# Editing an antibody Fv against an OmpR family regulator

The target is a DNA-binding response regulator of the OmpR family, from Alphaproteobacteria.

Target sequence: MTALPPSESVPPAHPRDRPLSGRRILVVEDEYLIAIEIERWLQEAGAEVAGPVPDAERALALIETEALDAAVLDVHLNGEPAYVIADRLTACGVPYLFATGEVRLAEGSDYRAHAVLGKPLLDDELLRAVSRLIAH

Starting Fv, with heavy (HC) and light (LC) chains each numbered sequentially: VH: QVQLVQSGAEVKKPGASVKVSCKVSGYSITNYAMHWVRQAPGKGLEWMGGFFGFYDGTIYAQKFQGRVTMTEDTSTDTAYMELSSLRSEDTAVYYCATSSGYGTSLDRMDPWGQGTLVTVSS VL: QSVVTQPPSVSAAPGQKVTISCSGSSSNTRLEAFSWYQQLPGTAPKLLIYDNNKRPSGIPDRFSGSKSGTSATLGITGLQTGDEADYYCGTLDFDTYEVVFGGGTKLTVL

Predicted starting complex, target first:
């Protein structure tokens, strides 16, 4: 179980420092408390959050119905890899990153081209990574 | 549109338990977070706990830990809150409320049930 | 002793503006996602503001919200006699993951 580190209290960024304003970000995370921390960080950066949702079924439904700018995926959801979600995002042209307790993805897989963040997550690290995904 | 209809008023003696129901109509209960909030006569709102949409789990407010149980029956789209070892201080209107956003929108309680008065008197 | 504190009452004349504060303790730095609820006599609470400053559909723009640090403010302009109610702030405490309500503020429209 990866616990998020205690966050130092930081005032929300000024309006000009809300780098995700107007963006819609999918979050797929099966641990509730981690999901609400990620949601809060993205919202403070100006984003709208699709989800969070804990599983592939709900994630795939959101991918089919929402105009997404990016996604944050846990590599494993309930003990299974999230690759079916990643494949669908790729097919839809939606950039994504993995958040994982394990830093390696399957060697030789198409998923290696995407950013991978280690847990425990830090808010500034996540926000920078998502911003870079959207800017590409 | 989601509507929440709660069970009727109850009168209980100290030491008993009460189980309040909240039937969700129009949508599946598994698609929404469900909160339980109470309000003693002339007093403010007090969050008791809830379960959170698609996630498996319930968080109880520390004040009620050990006395409260929150469950759901997905076949009837009904949520339940049971409070045990009742005291006169538990006299209150008990509300259910959903979060209308996806997932974890804990700050967005809308809509609310009509409330259930529970009176604990000896 | 609530985690957040509201004034017990405020008053103003019809047509005027009022603000209602919701003040967090300086010792609790993880109060986030403030919301505001209106409760008319004999009714369930009604959501006015969520996520600090967002209005659900159907809430007029004379209701506004803001957050500064661990404190929040509800603003009501163009007061009407129908605005006379109790107002509650709510917040998410990320140290406990509980929803915490303020004690409520009774608004009187004179």
């Amino acid at each position: 179980m990866t616990a998020l580190p205690p966050s130092e209290s930081v005032p929300p960024a000024h309006p000009r420092d809300r780098p995700l304003s107007g963006r819609r970000i999918l979050v797929v995370e099966d641990e509730y408390l981690i999901a609400i921390e990620i949601e809060r960080w993205l919202q403070e950066a100006g984003a709208e959050v699709a989800g969070p949702v804990p599983d592939a079924e709900r994630a795939l439904a959101l991918i089919e119905t929402e105009a997404l700018d990016a996604a944050v995926l846990d590599v494993h959801l309930n003990g299974e890899p999230a690759y079916v979600i990643a494949d669908r995002l790729t097919a839809c042209g939606v950039p994504y990153l993995f958040a994982t307790g394990e830093v390696r993805l399957a060697e030789g897989s198409d998923y290696r081209a995407h950013a991978v963040l280690g847990k425990p997550l830090l808010d500034d690290e996540l926000l920078r990574a998502v911003s870079r995904l959207i800017a590409h | 549109q989601v509507q929440l209809v709660q069970s009727g008023a109850e009168v209980k003696k100290p030491g008993a338990s009460v189980k309040v129901s909240c039937k969700v109509s129009g949508y599946s209960i598994t698609n929404y977070a469900m909160h339980w909030v109470r309000q003693a006569p002339g007093k403010g709102l007090e969050w008791m706990g809830g379960f959170f949409g698609f996630y498996d789990g319930t968080i109880y407010a520390q004040k009620f830990q050990g006395r409260v149980t929150m469950t759901e029956d997905t076949s009837t789209d009904t949520a339940y809150m049971e409070l045990s070892s009742l005291r006169s201080e538990d006299t209150a209107v008990y509300y259910c409320a959903t979060s209308s956003g996806y997932g974890t929108s804990l700050d967005r309680m809308d809509p609310w049930g009509q409330g259930t008065l529970v009176t604990v008197s000896s | 002793q609530s985690v957040v504190t509201q004034p017990p009452s405020v008053s103003a004349a019809p047509g005027q503006k009022v603000t209602i504060s919701c003040s967090g303790s300086s010792s609790n730095t993880r109060l986030e996602a403030f919301s505001w609820y209106q409760q008319l006599p004999g009714t369930a609470p009604k959501l006015l503001i969520y996520d600090n400053n967002k209005r659900p559909s159907g809430i007029p723009d004379r209701f506004s919200g803001s957050k500064s640090g661990t404190s929040a403010t509800l603003g009501i302009t163009g007061l009407q006699t129908g605005d006379e109610a109790d107002y509650y702030c709510g917040t998410l405490d990320f140290d406990t993951y509980e929803v915490v309500f303020g004690g409520g503020t009774k608004l009187t429209v004179l």

All structures here are computer models, and their effects on binding are predicted rather than measured.

## Step 1

Problem: What happens on changing HC Tyr55 to Gly, HC Tyr102 to His, HC Thr104 to Asn and LC Phe94 to Ser?

Solution: Predicted binding is greatly reduced, and the starting design stays. HC Tyr55 originally hydrogen-bonds to the target's Glu29 backbone and lies against Asp30, Glu31, Tyr32, Ala35 and Pro54, while LC Phe94 covers target Ile36, Glu37 and Arg40. Losing both rings plausibly costs much buried surface, but the variant cannot be placed reliably.

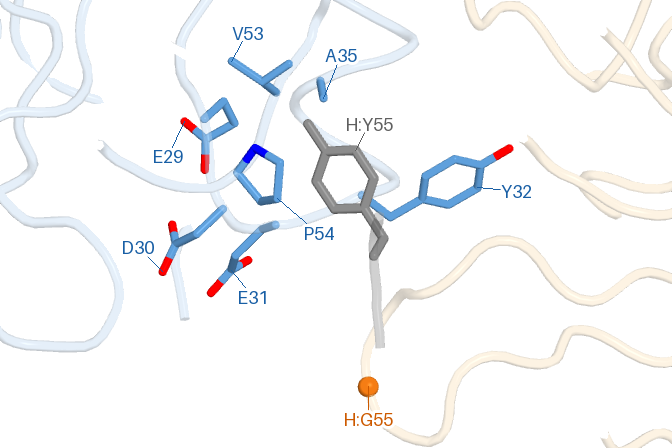
HC Tyr55 to Gly on the earlier pose, old side chain gray and new orange, with target residues including Glu29 and Tyr32 in blue. Each close-up shows one of several predicted models, with close polar atoms joined by dashes; the text goes by what most predictions agree on, which may be fewer bonds.

## Step 2

Problem: How does HC Tyr55 to Phe fare alongside HC Gly103 to Pro?

Solution: The pair ranks lower and is dropped. HC Phe55 fills much the same site but lacks the hydroxyl to bond with the target's Glu29 backbone. HC Pro103 loses glycine's faint contact with target Pro52. Either the missing bond or a stiffened loop could be responsible.

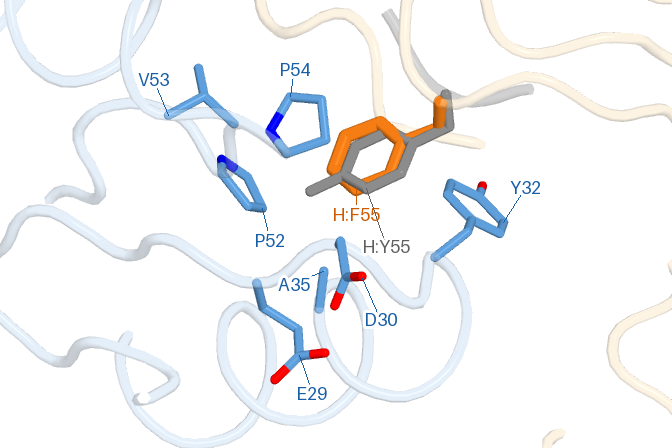
HC Tyr55 to Phe, with target Glu29, Tyr32 and Pro54.

## Step 3

Problem: What follows from LC Glu32 to Asp and LC Phe94 to Trp?

Solution: The modelled interaction gets much weaker, so neither is kept. Both original residues meet target Arg40, the glutamate through a salt bridge. No dependable structure emerges, but aspartate may be too short for that bridge, and tryptophan too bulky against the helix.

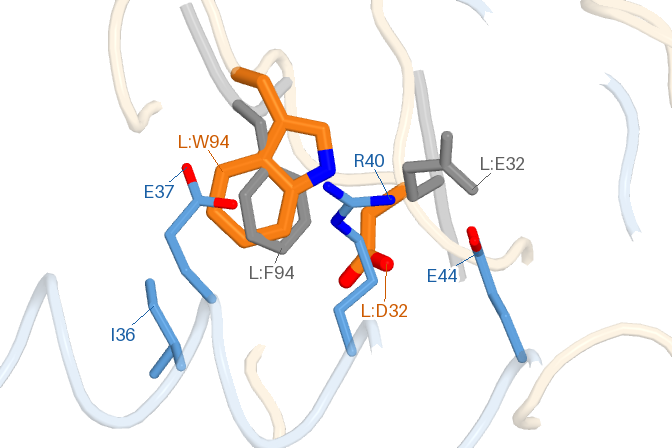
LC Phe94 to Trp and Glu32 to Asp on the earlier pose, with target Ile36, Glu37, Arg40 and Glu44.

## Step 4

Problem: What do HC Gly57 to Lys and HC Thr104 to Leu do?

Solution: They are predicted to improve binding, and both carry forward. HC Lys57 reaches target Tyr32, where glycine had no stable contact. HC Leu104 keeps threonine's contacts with target Ile36 and Pro52, adds Tyr32 and Ala35, and hydrogen-bonds to Glu39 through its own backbone. Fuller coverage of this nonpolar patch seems to outweigh packing lost by HC Phe54 and Leu106.

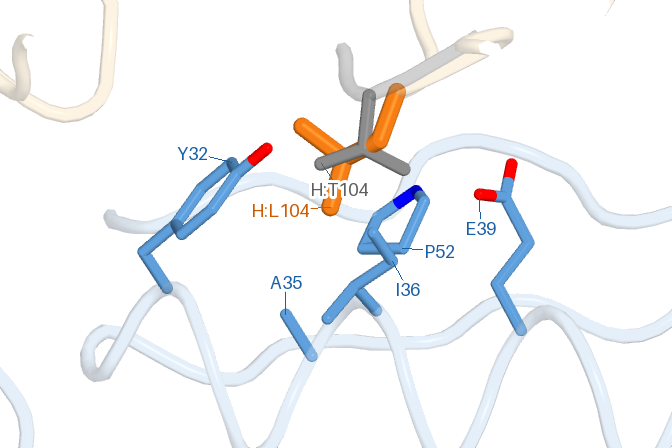
HC Thr104 to Leu, with target Tyr32, Ala35, Ile36, Glu39 and Pro52.

## Step 5

Problem: Where do HC Phe52 to Tyr, HC Phe54 to Gln, HC Gly103 to Ser and LC Phe94 to Tyr lead?

Solution: The variant ranks higher and becomes the best design so far. HC Ser103 gains a hydrogen bond to target Glu39, which glycine only grazed, and HC Ser105 settles against the same glutamate. HC Tyr52 stays on target Tyr32, while HC position 54 shifts from target Arg58 to Pro54. LC Tyr94 retains target Ile36 and Arg40 but loses Glu37. Pairing a hydroxyl with the Glu39 carboxylate is a plausible gain, though no edit is isolated.

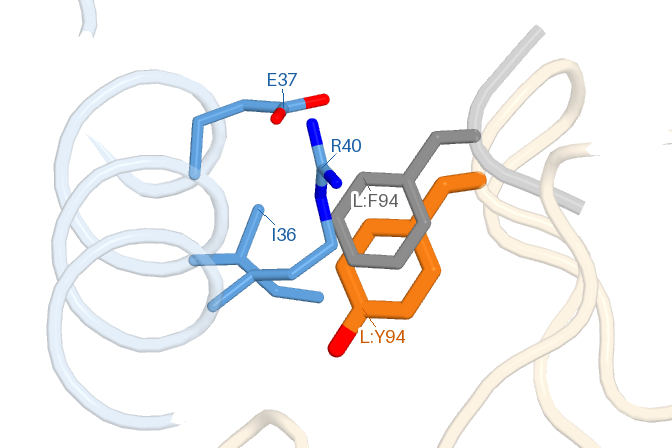
LC Phe94 to Tyr, with target Ile36, Glu37 and Arg40.

## Step 6

Problem: What is the effect of HC Asn31 to Asp with LC Glu32 to Leu?

Solution: The modelled interaction gets stronger, and both edits join the best design so far. HC Asp31 turns a hydrogen bond with target Arg58 into a salt bridge. LC Glu32 sat near the like-charged target Glu44, whereas leucine rests against both Arg40 and Glu44. The pair probably adds an attraction while removing a repulsion.

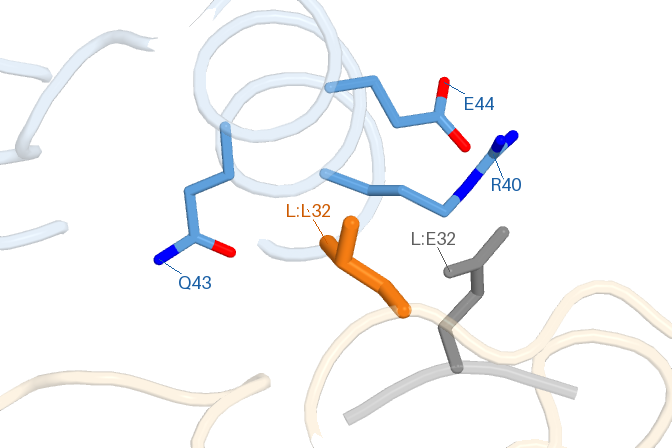
LC Glu32 to Leu, with target Arg40, Gln43 and Glu44.

## Step 7

Problem: What if we change HC Asp31 to Asn and HC Tyr102 to Lys?

Solution: Predicted binding is reduced, and the step 6 design stands. The salt bridge to target Arg58 reverts to a hydrogen bond. HC Tyr102 covered target Gly51, Val53, Arg58 and Leu62, but lysine finds no lasting partner, perhaps because a positive charge suits neither the nonpolar residues nor the arginine.

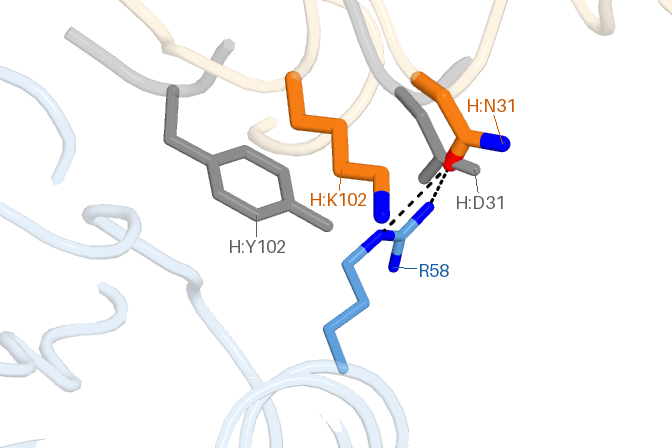
HC Tyr102 to Lys and Asp31 to Asn near target Arg58, with the old binder laid onto the new pose.

## Step 8

Problem: How does the design respond to HC Tyr55 to Ile and LC Tyr94 to Glu?

Solution: It ranks far lower, so both are discarded. With no trustworthy complex, the reasons are inferred: isoleucine cannot supply tyrosine's hydrogen bond to target Glu29, and glutamate puts a charge where a ring covered target Ile36.

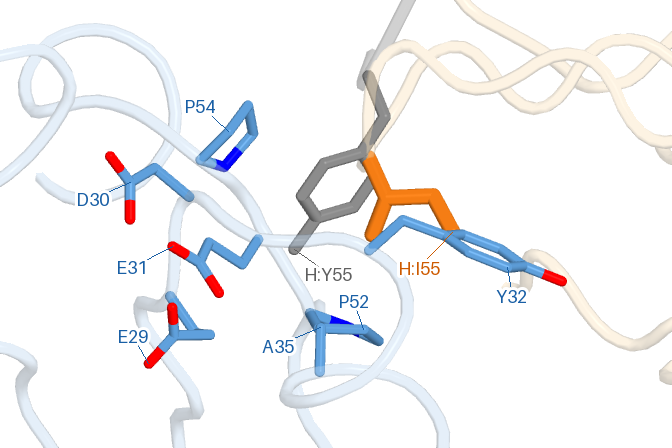
HC Tyr55 to Ile on the earlier pose, with target Glu29, Tyr32 and Pro54.

## Step 9

Problem: What comes of HC Gln54 to Asn, HC Leu106 to His, LC Leu92 to Gln and LC Tyr94 to Pro?

Solution: The set is predicted to diminish binding sharply and is dropped. HC Asn54 trades a hydrogen bond to the target's Pro52 backbone for one to Arg58, and HC position 106 remains marginal. LC Gln92 only brushes target Ile36, which leucine pressed against, and LC Pro94 leaves both Ile36 and Arg40. Uncovering this helix face is a likely cost.

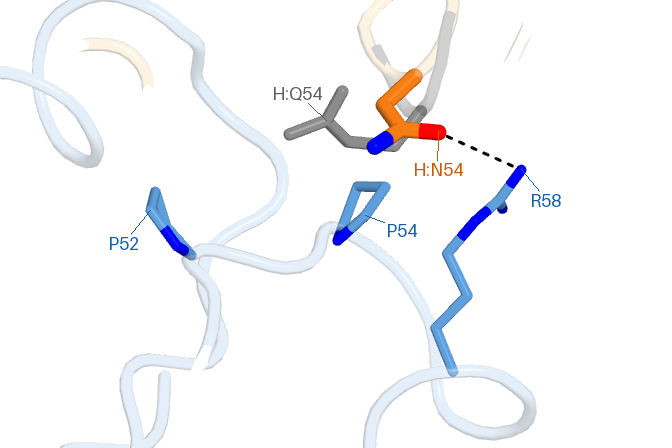
HC Gln54 to Asn, with target Pro52, Pro54 and Arg58.

## Step 10

Problem: What would you expect from HC Asp31 to Ala and HC Tyr55 to Asn?

Solution: The modelled interaction gets far weaker, and neither edit stays. The variant's placement is uncertain, but alanine cannot form the salt bridge to target Arg58, and asparagine is probably too small to span tyrosine's site.

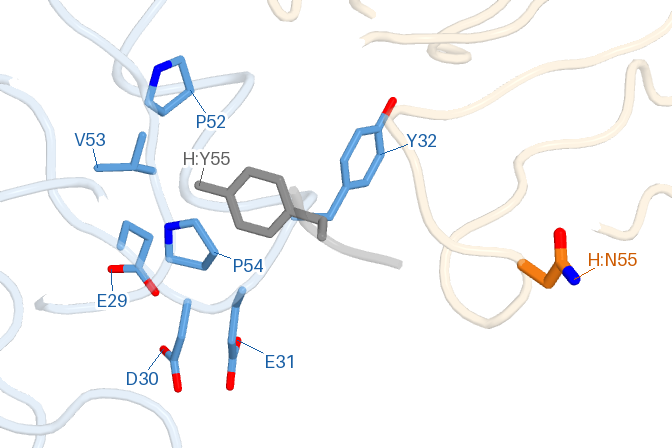
HC Tyr55 to Asn on the earlier pose, with target Glu29, Tyr32 and Pro54.

## Step 11

Problem: How do HC Gln54 to Phe, HC Ser103 to Gly, HC Leu106 to Ile and LC Tyr94 to Phe fare together?

Solution: They are predicted to impair binding and are set aside. Hydrogen bonds disappear from HC Gln54 to target Pro52, from HC Ser103 to target Glu39, and from the unedited HC Tyr55 to target Glu29. HC Ile106 gains target Tyr32 and LC Phe94 gains target Glu37, but this packing apparently does not compensate.

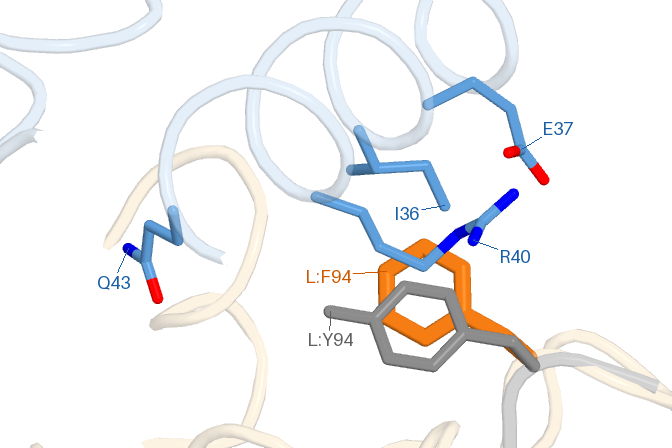
LC Tyr94 to Phe, with target Ile36, Glu37, Arg40 and Gln43.

## Step 12

Problem: What happens with HC Lys57 to Leu and HC Leu106 to Tyr?

Solution: Predicted binding is greatly reduced, and both are rejected. HC Lys57 lay against target Tyr32, while HC Leu106 only skimmed target Gln43. These modest contacts do not explain so large a drop, and the variant yields no reliable structure.

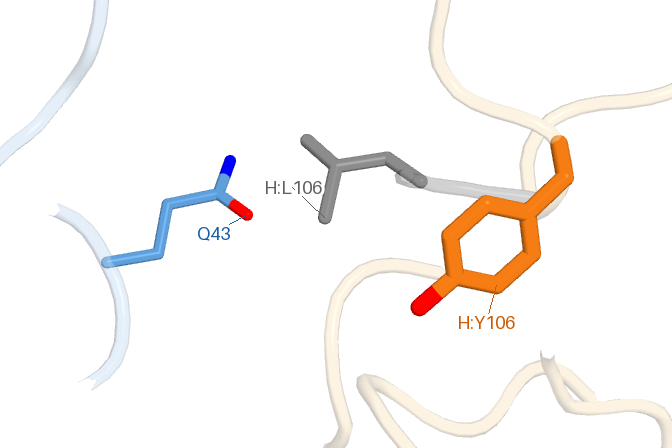
HC Leu106 to Tyr on the earlier pose, with target Gln43.

## Step 13

Problem: Where do HC Ile59 to Ala and LC Tyr94 to Ser leave the design?

Solution: It ranks far lower than the best design so far, which stays. HC Ala59 scarcely reaches isoleucine's partner, target Tyr32, and LC Ser94 loses target Ile36 and Arg40. HC Gln54 and Tyr55 also lose contacts around target Pro52, suggesting that the smaller side chains loosen the wider fit.

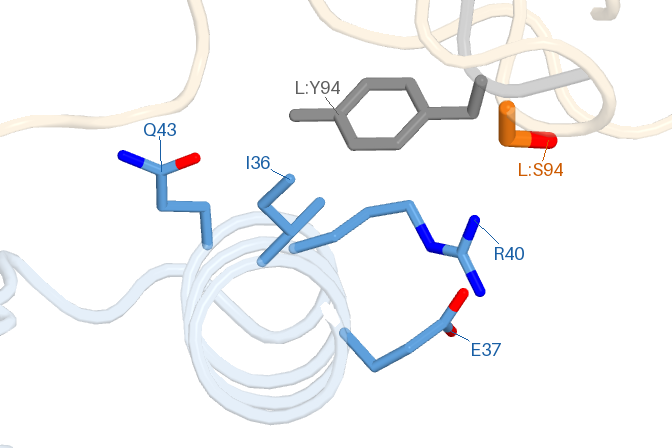
LC Tyr94 to Ser, with target Ile36, Glu37, Arg40 and Gln43.

## Step 14

Problem: What results from HC Tyr55 to Ile, HC Ser103 to Arg, LC Leu92 to Ile and LC Tyr97 to Phe?

Solution: The modelled interaction gets much weaker, and none is retained. The edits remove hydroxyls from HC Tyr55, HC Ser103 and LC Tyr97, which bonded to target Glu29, Glu39 and Glu37 respectively. Those losses may matter, though the new complex is too uncertain to tell.

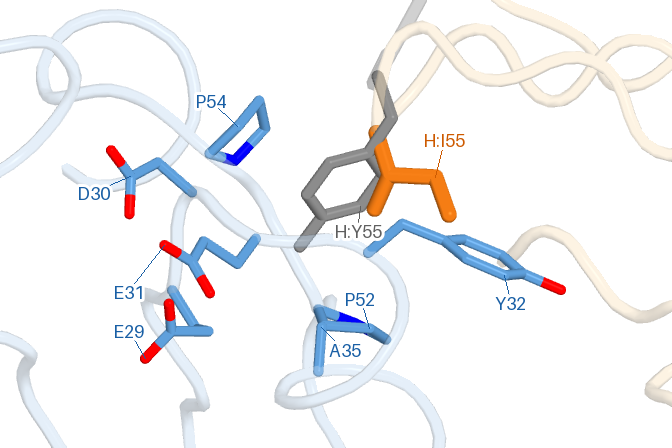
HC Tyr55 to Ile on the earlier pose, with target Glu29, Ala35 and Pro52.

## Step 15

Problem: What about HC Tyr55 to Arg, HC Ser105 to Trp, LC Tyr94 to Leu and LC Tyr97 to Arg?

Solution: The combination is predicted to impair binding severely and is not kept. Three interface rings vanish, and tryptophan replaces a small serine that hydrogen-bonded to target Glu39 and Gln43. Lost packing and crowding are both plausible, with no credible model to separate them.

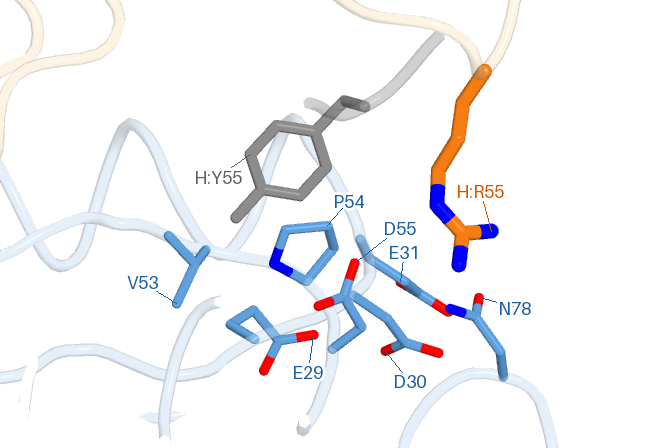
HC Tyr55 to Arg on the earlier pose, with target Glu29, Asp30, Glu31 and Pro54.

## The overall best design

The step 6 design ranks highest, far above the start. It carries HC Asp31, Tyr52, Gln54, Lys57, Ser103 and Leu104, plus LC Leu32 and Tyr94, and its interface is modelled with confidence.

Final sequence: VH: QVQLVQSGAEVKKPGASVKVSCKVSGYSITDYAMHWVRQAPGKGLEWMGGFYGQYDKTIYAQKFQGRVTMTEDTSTDTAYMELSSLRSEDTAVYYCATSSGYSLSLDRMDPWGQGTLVTVSS VL: QSVVTQPPSVSAAPGQKVTISCSGSSSNTRLLAFSWYQQLPGTAPKLLIYDNNKRPSGIPDRFSGSKSGTSATLGITGLQTGDEADYYCGTLDYDTYEVVFGGGTKLTVL

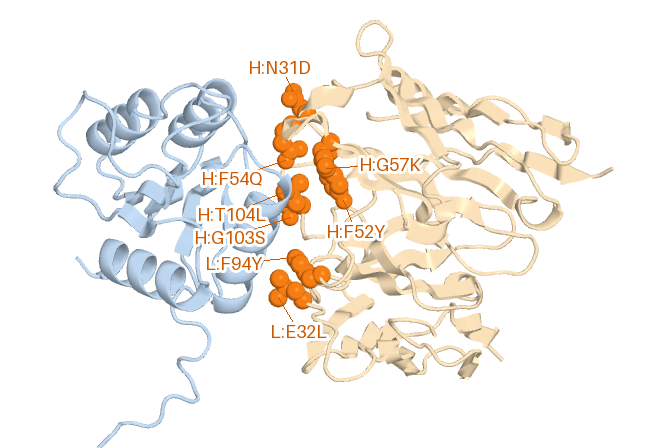
The final complex, target pale blue and binder pale orange, with side chains that differ from the start as orange spheres.

## What this target wants

The predictions favor aromatic and aliphatic cover for the helix bearing target Tyr32 and Ile36. HC Tyr52, Lys57 and Ile59 meet the former, LC Leu92, Tyr94 and Tyr97 meet the latter, and HC Leu104 spans both. HC Tyr55 combines broad packing with a hydrogen bond to the target's Glu29 backbone, while HC Tyr102 covers target Val53 and Leu62.

Around this core, the models prefer matched polar partners: HC Asp31 for target Arg58, HC Gln54 for the target's Pro52 backbone, small hydroxyls at HC 103 and 105 for target Glu39, and LC Tyr97 for target Glu37. Beside target Glu44, they favor an uncharged LC Leu32.

The predictions argue against replacing HC Tyr55, straying from Tyr or Phe at LC 94, or stripping hydrogen-bonding groups. Because every step combines edits, these preferences reflect patterns across variants rather than isolated effects.